Client: My target is a TlpA family protein disulfide reductase from Oxalobacteraceae, possibly one domain of it: MFRPLLAALLCACALQVQAAPFTLTDTAGATHALADYRGKWVVVNVWASWCAPCLAEMPELEALSRGHADLVVLGLAADGLDARRVDQFAQRLGVSYPVIAGDDQALRQFRLRAFPTTVVYNPQGEQALVKEGRVTRAEIEGLIAAAQAARPGLALNAH

The starting design is an 83-residue minibinder: SSLLARIAKHIIDLSPQLFEKNKDNPLVKAMREVAEKGLDNKTAGELLLKAADAVKDSDSVLIRLLAARVPQMIKDVAEAEAQ

Predicted complex (target, then binder):
Amino acid sequence: MFRPLLAALLCACALQVQAAPFTLTDTAGATHALADYRGKWVVVNVWASWCAPCLAEMPELEALSRGHADLVVLGLAADGLDARRVDQFAQRLGVSYPVIAGDDQALRQFRLRAFPTTVVYNPQGEQALVKEGRVTRAEIEGLIAAAQAARPGLALNAH
Amino acid sequence: SSLLARIAKHIIDLSPQLFEKNKDNPLVKAMREVAEKGLDNKTAGELLLKAADAVKDSDSVLIRLLAARVPQMIKDVAEAEAQ
Repeated sequence: MFRPLLAALLCACALQVQAAPFTLTDTAGATHALADYRGKWVVVNVWASWCAPCLAEMPELEALSRGHADLVVLGLAADGLDARRVDQFAQRLGVSYPVIAGDDQALRQFRLRAFPTTVVYNPQGEQALVKEGRVTRAEIEGLIAAAQAARPGLALNAH
Repeated sequence: SSLLARIAKHIIDLSPQLFEKNKDNPLVKAMREVAEKGLDNKTAGELLLKAADAVKDSDSVLIRLLAARVPQMIKDVAEAEAQ
């Protein structure tokens, strides 16, 4: 009767795997790692200065960012512009959330196929949405509301 | 010059570092040719679609995303010219 420990080892292998982390540096030189935002929703919006549908959704994302203290928007530019030009373009659009001049190293942290793309992470750092195409404030708020209904309070499954 | 040629020039002017860094890339070359020669929409569209397909598996995310926009650019131009 010398096998009581094998079951404990197998249980340890069932640990949850979090979404792959990202680390981005914005146009002001500040670093944004996914792990820095535990407890908050994180919206990564992939855009380009010449992408009309990308520009059309950015006022929605600005409003979302201003309306929710528990939500962070990060604007990842994928047009090959330097940080100065990305920042100037974002300012012209009235965008106040951090923007990143994405190079291939930054962009490879995401599985991108199209413009625009929006990736949403929940407060646990799990990927909750990948939207290819235009996104709205209401779509993201609906996602948050549905997630809160599914996990009221601390939705631990300790049992 | 055609609308598609003007759009190609606009994208090049907004992304000069991407186009210089990738000057030997087939899609970059095609976009420069379309913009510089002012090719008509049909000739430009055929050239850009061929070049976009040739680079769809590029190691550069920026090039893949640019290539992915080509079909919609052509569709948008065709719709605009029909009005």

Where does it sit?

Consultant: Against target loops bearing Trp50, Cys51, Ala78 to Asp82 and Leu112 to Phe115, and a helix bearing Asp104, Leu107 and Arg108. The structures and binding effects here, however plausible, are computed rather than measured.

Client: Assuming a variant with L65V and R69S were built, would it beat the starting design?

Consultant: Probably not; it is predicted to fall far short. Binder Leu65 lies against target residues 112 to 115, and binder Arg69 against target Trp50. Shortening both probably removes hydrophobic contact, and no reliable docking emerges.

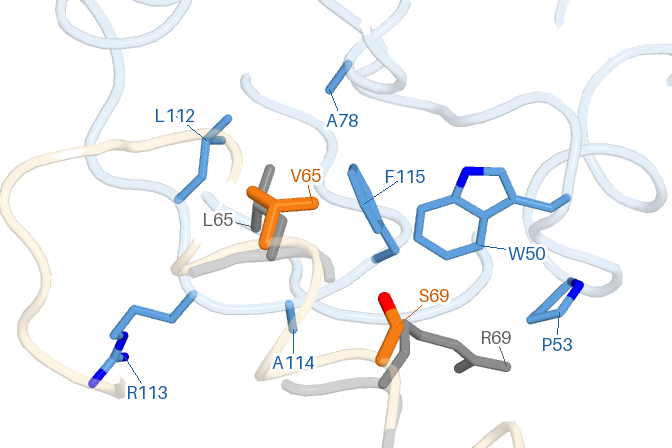
L65V and R69S near target Trp50 and Leu112 to Phe115, with old side chains gray, new ones orange and target residues blue. These views use one predicted model apiece and draw its polar contacts as dashes; a bond that most other predictions lack is treated as absent in the text.

Client: Is S60D worse at binding than the current lead, still the starting design?

Consultant: Yes, it is predicted to be worse. Binder loop residue Ser60 hydrogen-bonds to target Asp104. Aspartate loses that bond, plausibly through charge repulsion, and neighbouring backbone bonds to target Asp104 and Arg108 also disappear.

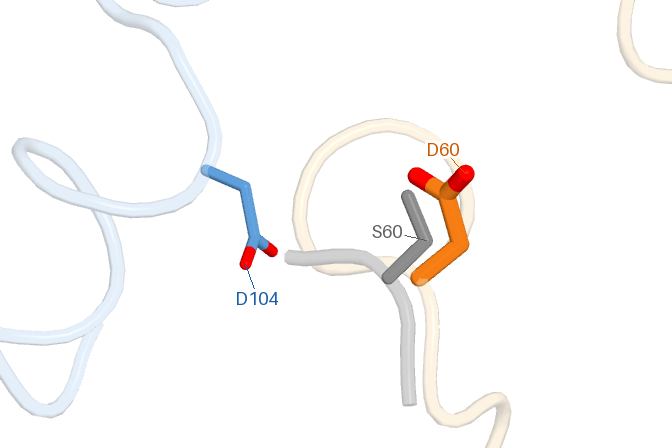
S60D beside target Asp104.

Client: Following S15N and V61E, how does binding compare?

Consultant: It is predicted to be far worse, with no dependable placement. Binder Ser15 hydrogen-bonds to target Trp50 and the Asp79 backbone, while binder Val61 nestles against target Leu107, Arg108 and Leu112. Burying a charge there could be costly, but either replacement may be responsible.

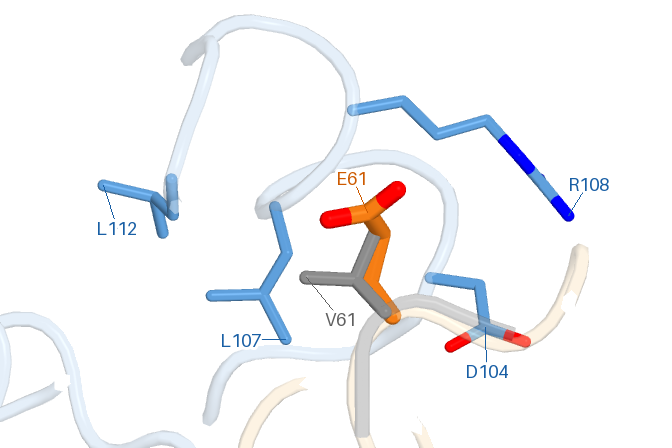
V61E among target Asp104, Leu107, Arg108 and Leu112.

Client: Would Q17E with L18F beat the current lead?

Consultant: Probably not; they are expected to be even. In binder helix 2, Gln17 trades hydrogen bonds with target Asp82 for a glutamate salt bridge to target Arg85, while residue 18 only grazes the target either way. Binder Ser15 and Ser60 each lose a hydrogen bond, perhaps offsetting the bridge.

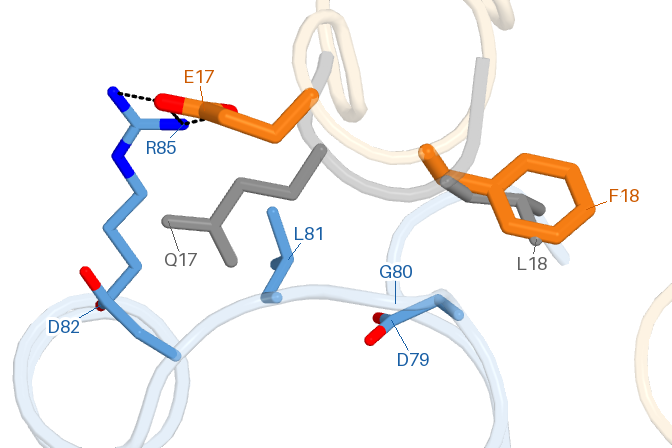
Q17E and L18F near target Asp79 to Asp82 and Arg85.

Client: Is L14I worse at binding?

Consultant: Yes, in the prediction. Both side chains reach target Trp50 from binder helix 1, but binder Ser15 loses its bond to that tryptophan. Isoleucine branches closer to the backbone, which may disturb the fit.

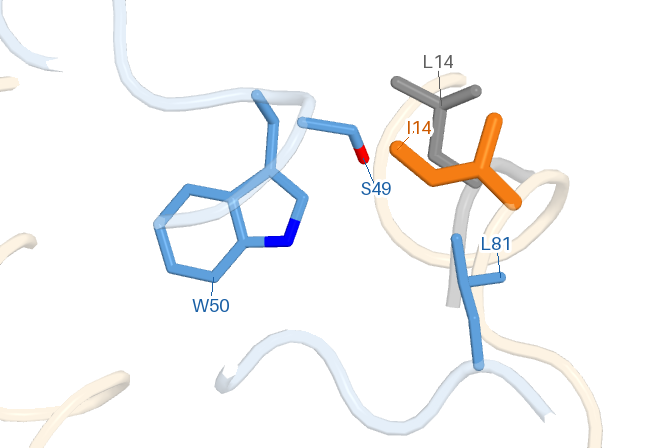
L14I near target Ser49, Trp50 and Leu81.

Client: How does the binder fare after L66I and R69E?

Consultant: Its modelled binding is far worse. Both helix 5 positions still touch target Trp50, and binder Glu69 adds packing and a hydrogen bond with target Phe115 and its backbone. Binder Ser15 loses its Trp50 bond, but the contacts hardly explain so large a drop.

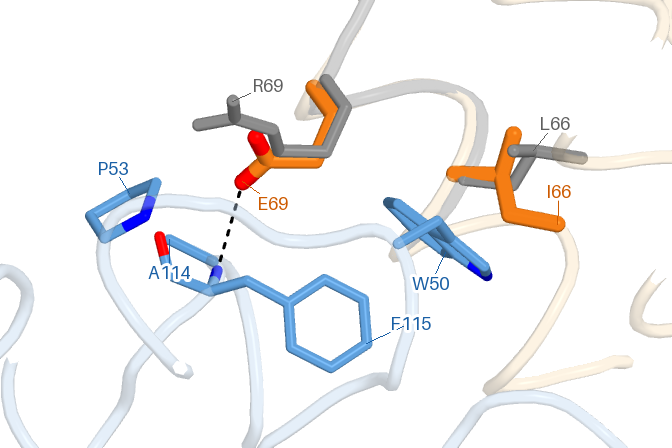
L66I and R69E near target Trp50 and Phe115.

Client: If R69F were built, would it beat the current lead?

Consultant: Most likely, yes; it is predicted to bind better and becomes the current lead. Binder Arg69 packs only against target Trp50, whereas phenylalanine also reaches target Cys51 and Phe115. An uncharged ring seems well suited to this aromatic, nonpolar patch.

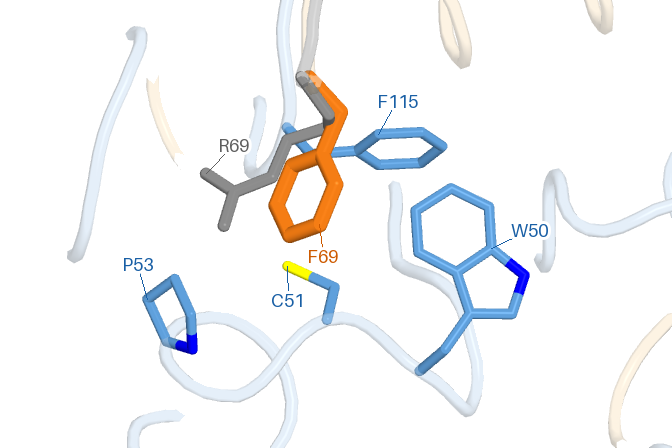
R69F among target Trp50, Cys51 and Phe115.

Client: Is F69K worse than that lead?

Consultant: Yes, far worse by prediction. Lysine keeps target Trp50 but gives up Cys51 and Phe115. A flexible, charged chain is apparently a poor substitute for the ring.

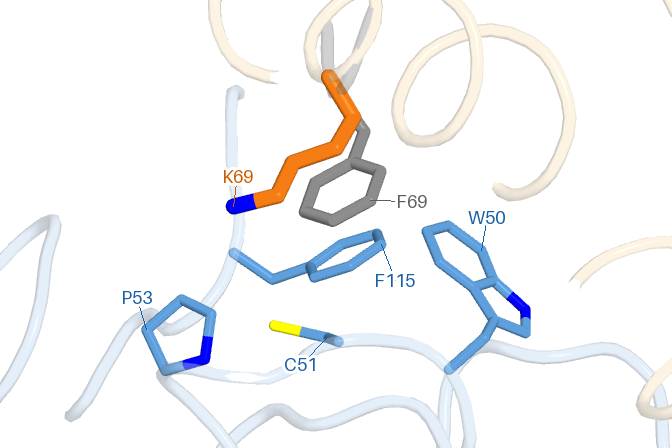
F69K among target Trp50, Cys51 and Phe115.

Client: Following D76E, how does binding compare?

Consultant: It is predicted to be comparable, so Asp76 stays. This binder helix 5 residue has no lasting target contact, and the longer glutamate merely brushes target Pro53.

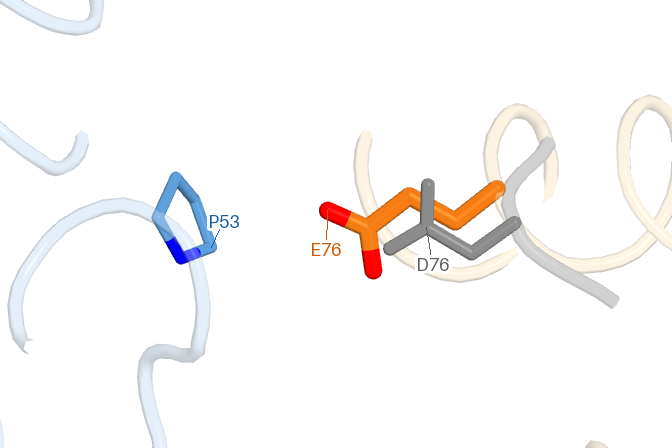
D76E near target Pro53.

Client: Would I11L with A68P outdo the current lead?

Consultant: Probably not; it is expected to fall far short, with no convincing bound arrangement. Binder Ile11 rests on target Trp50, and binder Ala68 skims target Arg113. Proline lacks a backbone hydrogen-bond donor and could distort helix 5, though this step cannot separate the replacements.

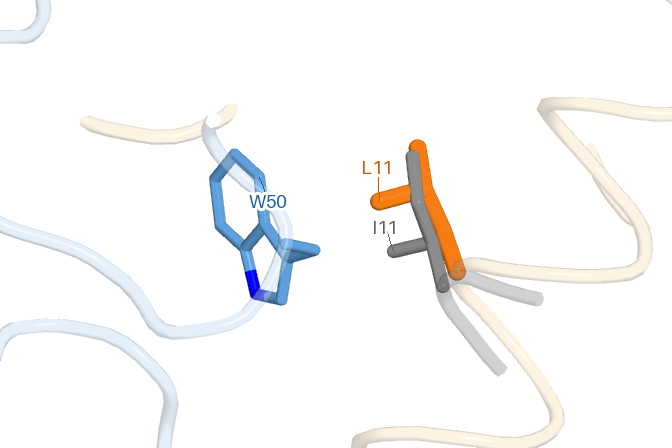
I11L beside target Trp50.

Client: Is L14R worse at binding?

Consultant: No, they are predicted to be comparable, and Leu14 stays. Arginine preserves the contact with target Trp50 and adds target Phe89, while binder His10 also meets Trp50. Its positive charge lies near target Arg92, however, possibly cancelling those gains.

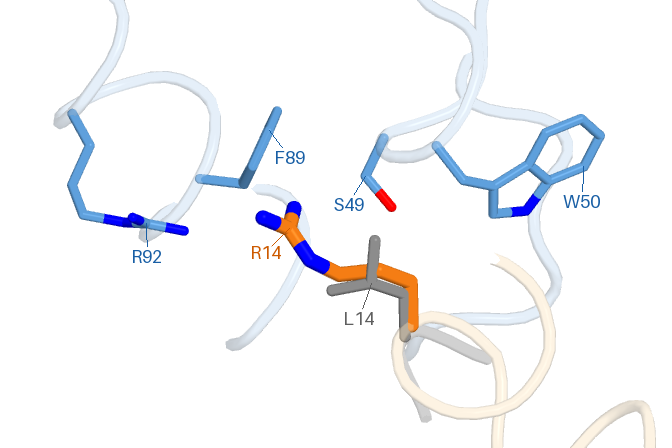
L14R near target Trp50, Phe89 and Arg92.

Client: How does Q17E compare on its own?

Consultant: Modelled binding is about the same, so it isn't kept. In the current lead, binder Gln17 only brushes target Gly80 to Asp82. Glutamate forms a salt bridge with target Arg85 but sits near Asp82, so attraction and repulsion may balance.

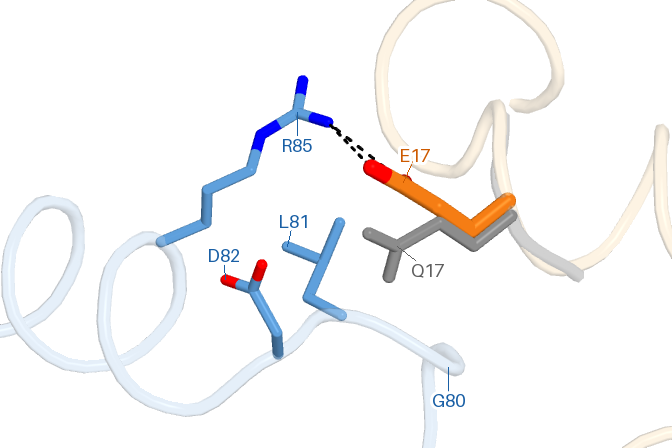
Q17E near target Asp82 and Arg85.

Client: Would I11L alone beat the current lead?

Consultant: Probably not; it is predicted to bind worse. Leucine still meets target Trp50, and binder Val61 gains target Leu112. But binder Leu14 and Ser15 lose their Trp50 contacts, and binder Leu62 loses target Asp79. Isoleucine's shape seems to keep its neighbours seated.

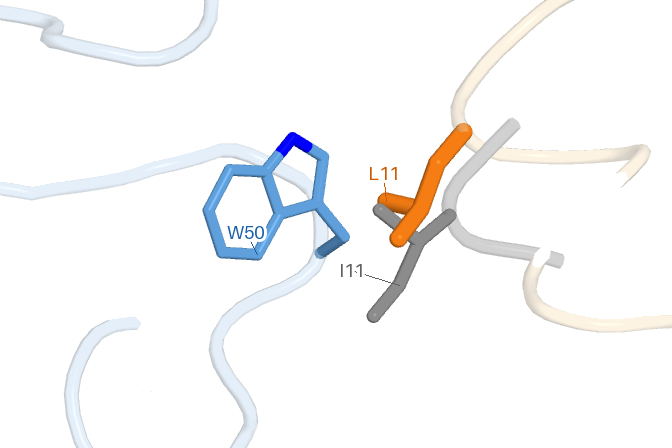
I11L against target Trp50.

Client: Is D59N with F69I worse at binding?

Consultant: Yes, it is computed to be worse. Binder loop residue 59 loses its backbone hydrogen bond to target Arg108, along with a negative charge that may complement it. Binder Ile69 keeps target Trp50 and Phe115 but misses Cys51. Either loss could matter.

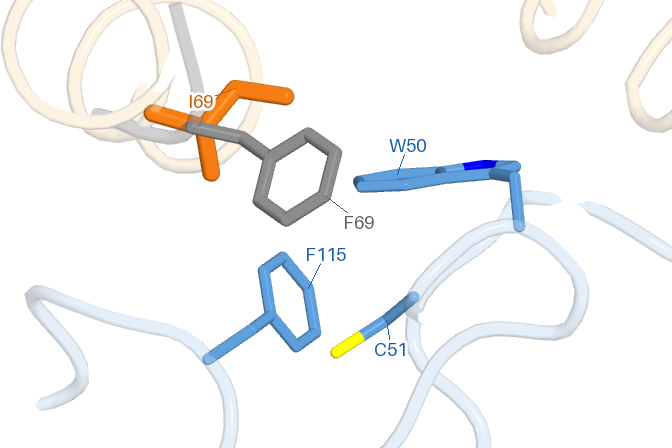
F69I among target Trp50, Cys51 and Phe115.

Client: Following H10Y and P71K, how does the binder compare?

Consultant: It is predicted to bind better, and both replacements are kept. In binder helix 1, His10 has no persistent contact, while tyrosine lays its larger ring against target Trp50. Binder residue 71 makes no stable contact either way, though removing proline may steady helix 5. The credit cannot be divided.

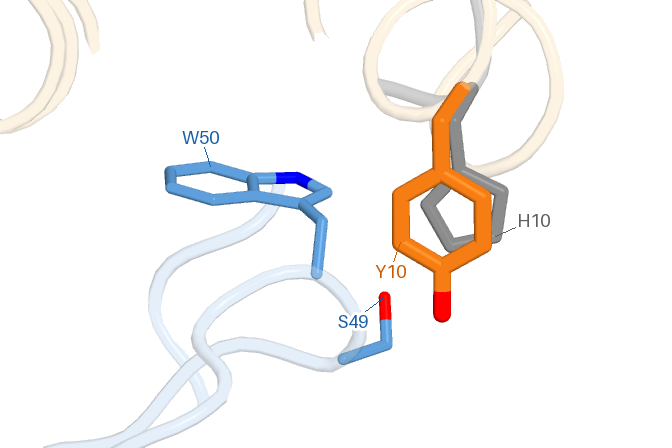
H10Y near target Ser49 and Trp50.

Client: Which design is best overall?

Consultant: The one carrying H10Y, R69F and P71K, predicted to bind far better than the start, with a confidently modelled interface: SSLLARIAKYIIDLSPQLFEKNKDNPLVKAMREVAEKGLDNKTAGELLLKAADAVKDSDSVLIRLLAAFVKQMIKDVAEAEAQ

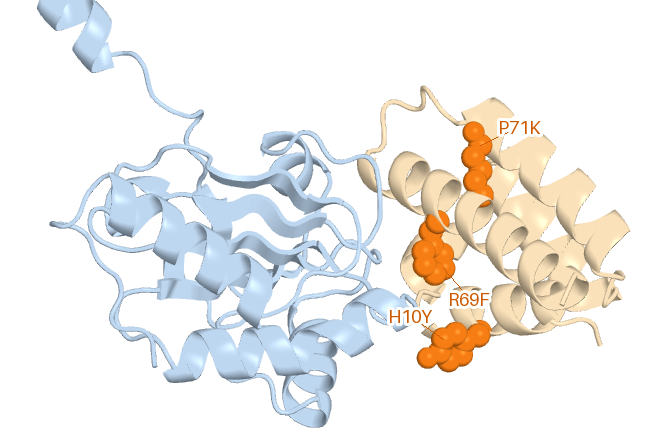
The final complex, with the target pale blue, the binder pale orange and side chains differing from the start as orange spheres.

Client: So what does this target want?

Consultant: The predictions favor surrounding target Trp50 with nonpolar and aromatic side chains: binder Tyr10, Ile11, Leu14, Leu66 and especially Phe69, which also reaches target Cys51 and Phe115. Hydrophobic binder residues Val61, Leu62 and Leu65 cover the adjoining surface around target Ala78, Leu107 and Leu112 to Phe115. Small polar residues complete the fit: binder Ser15 bonds to target Trp50 and Asp79, Ser60 to target Asp104, and the Asp59 backbone to target Arg108.

They disfavor aspartate at binder position 60, lysine at 69, and swapping leucine and isoleucine at 11 or 14. Shortening 65, charging 61 and placing proline at 68 are suspect, though each appears only in a pair. Glutamate at 17 or 76 and arginine at 14 bring no predicted gain.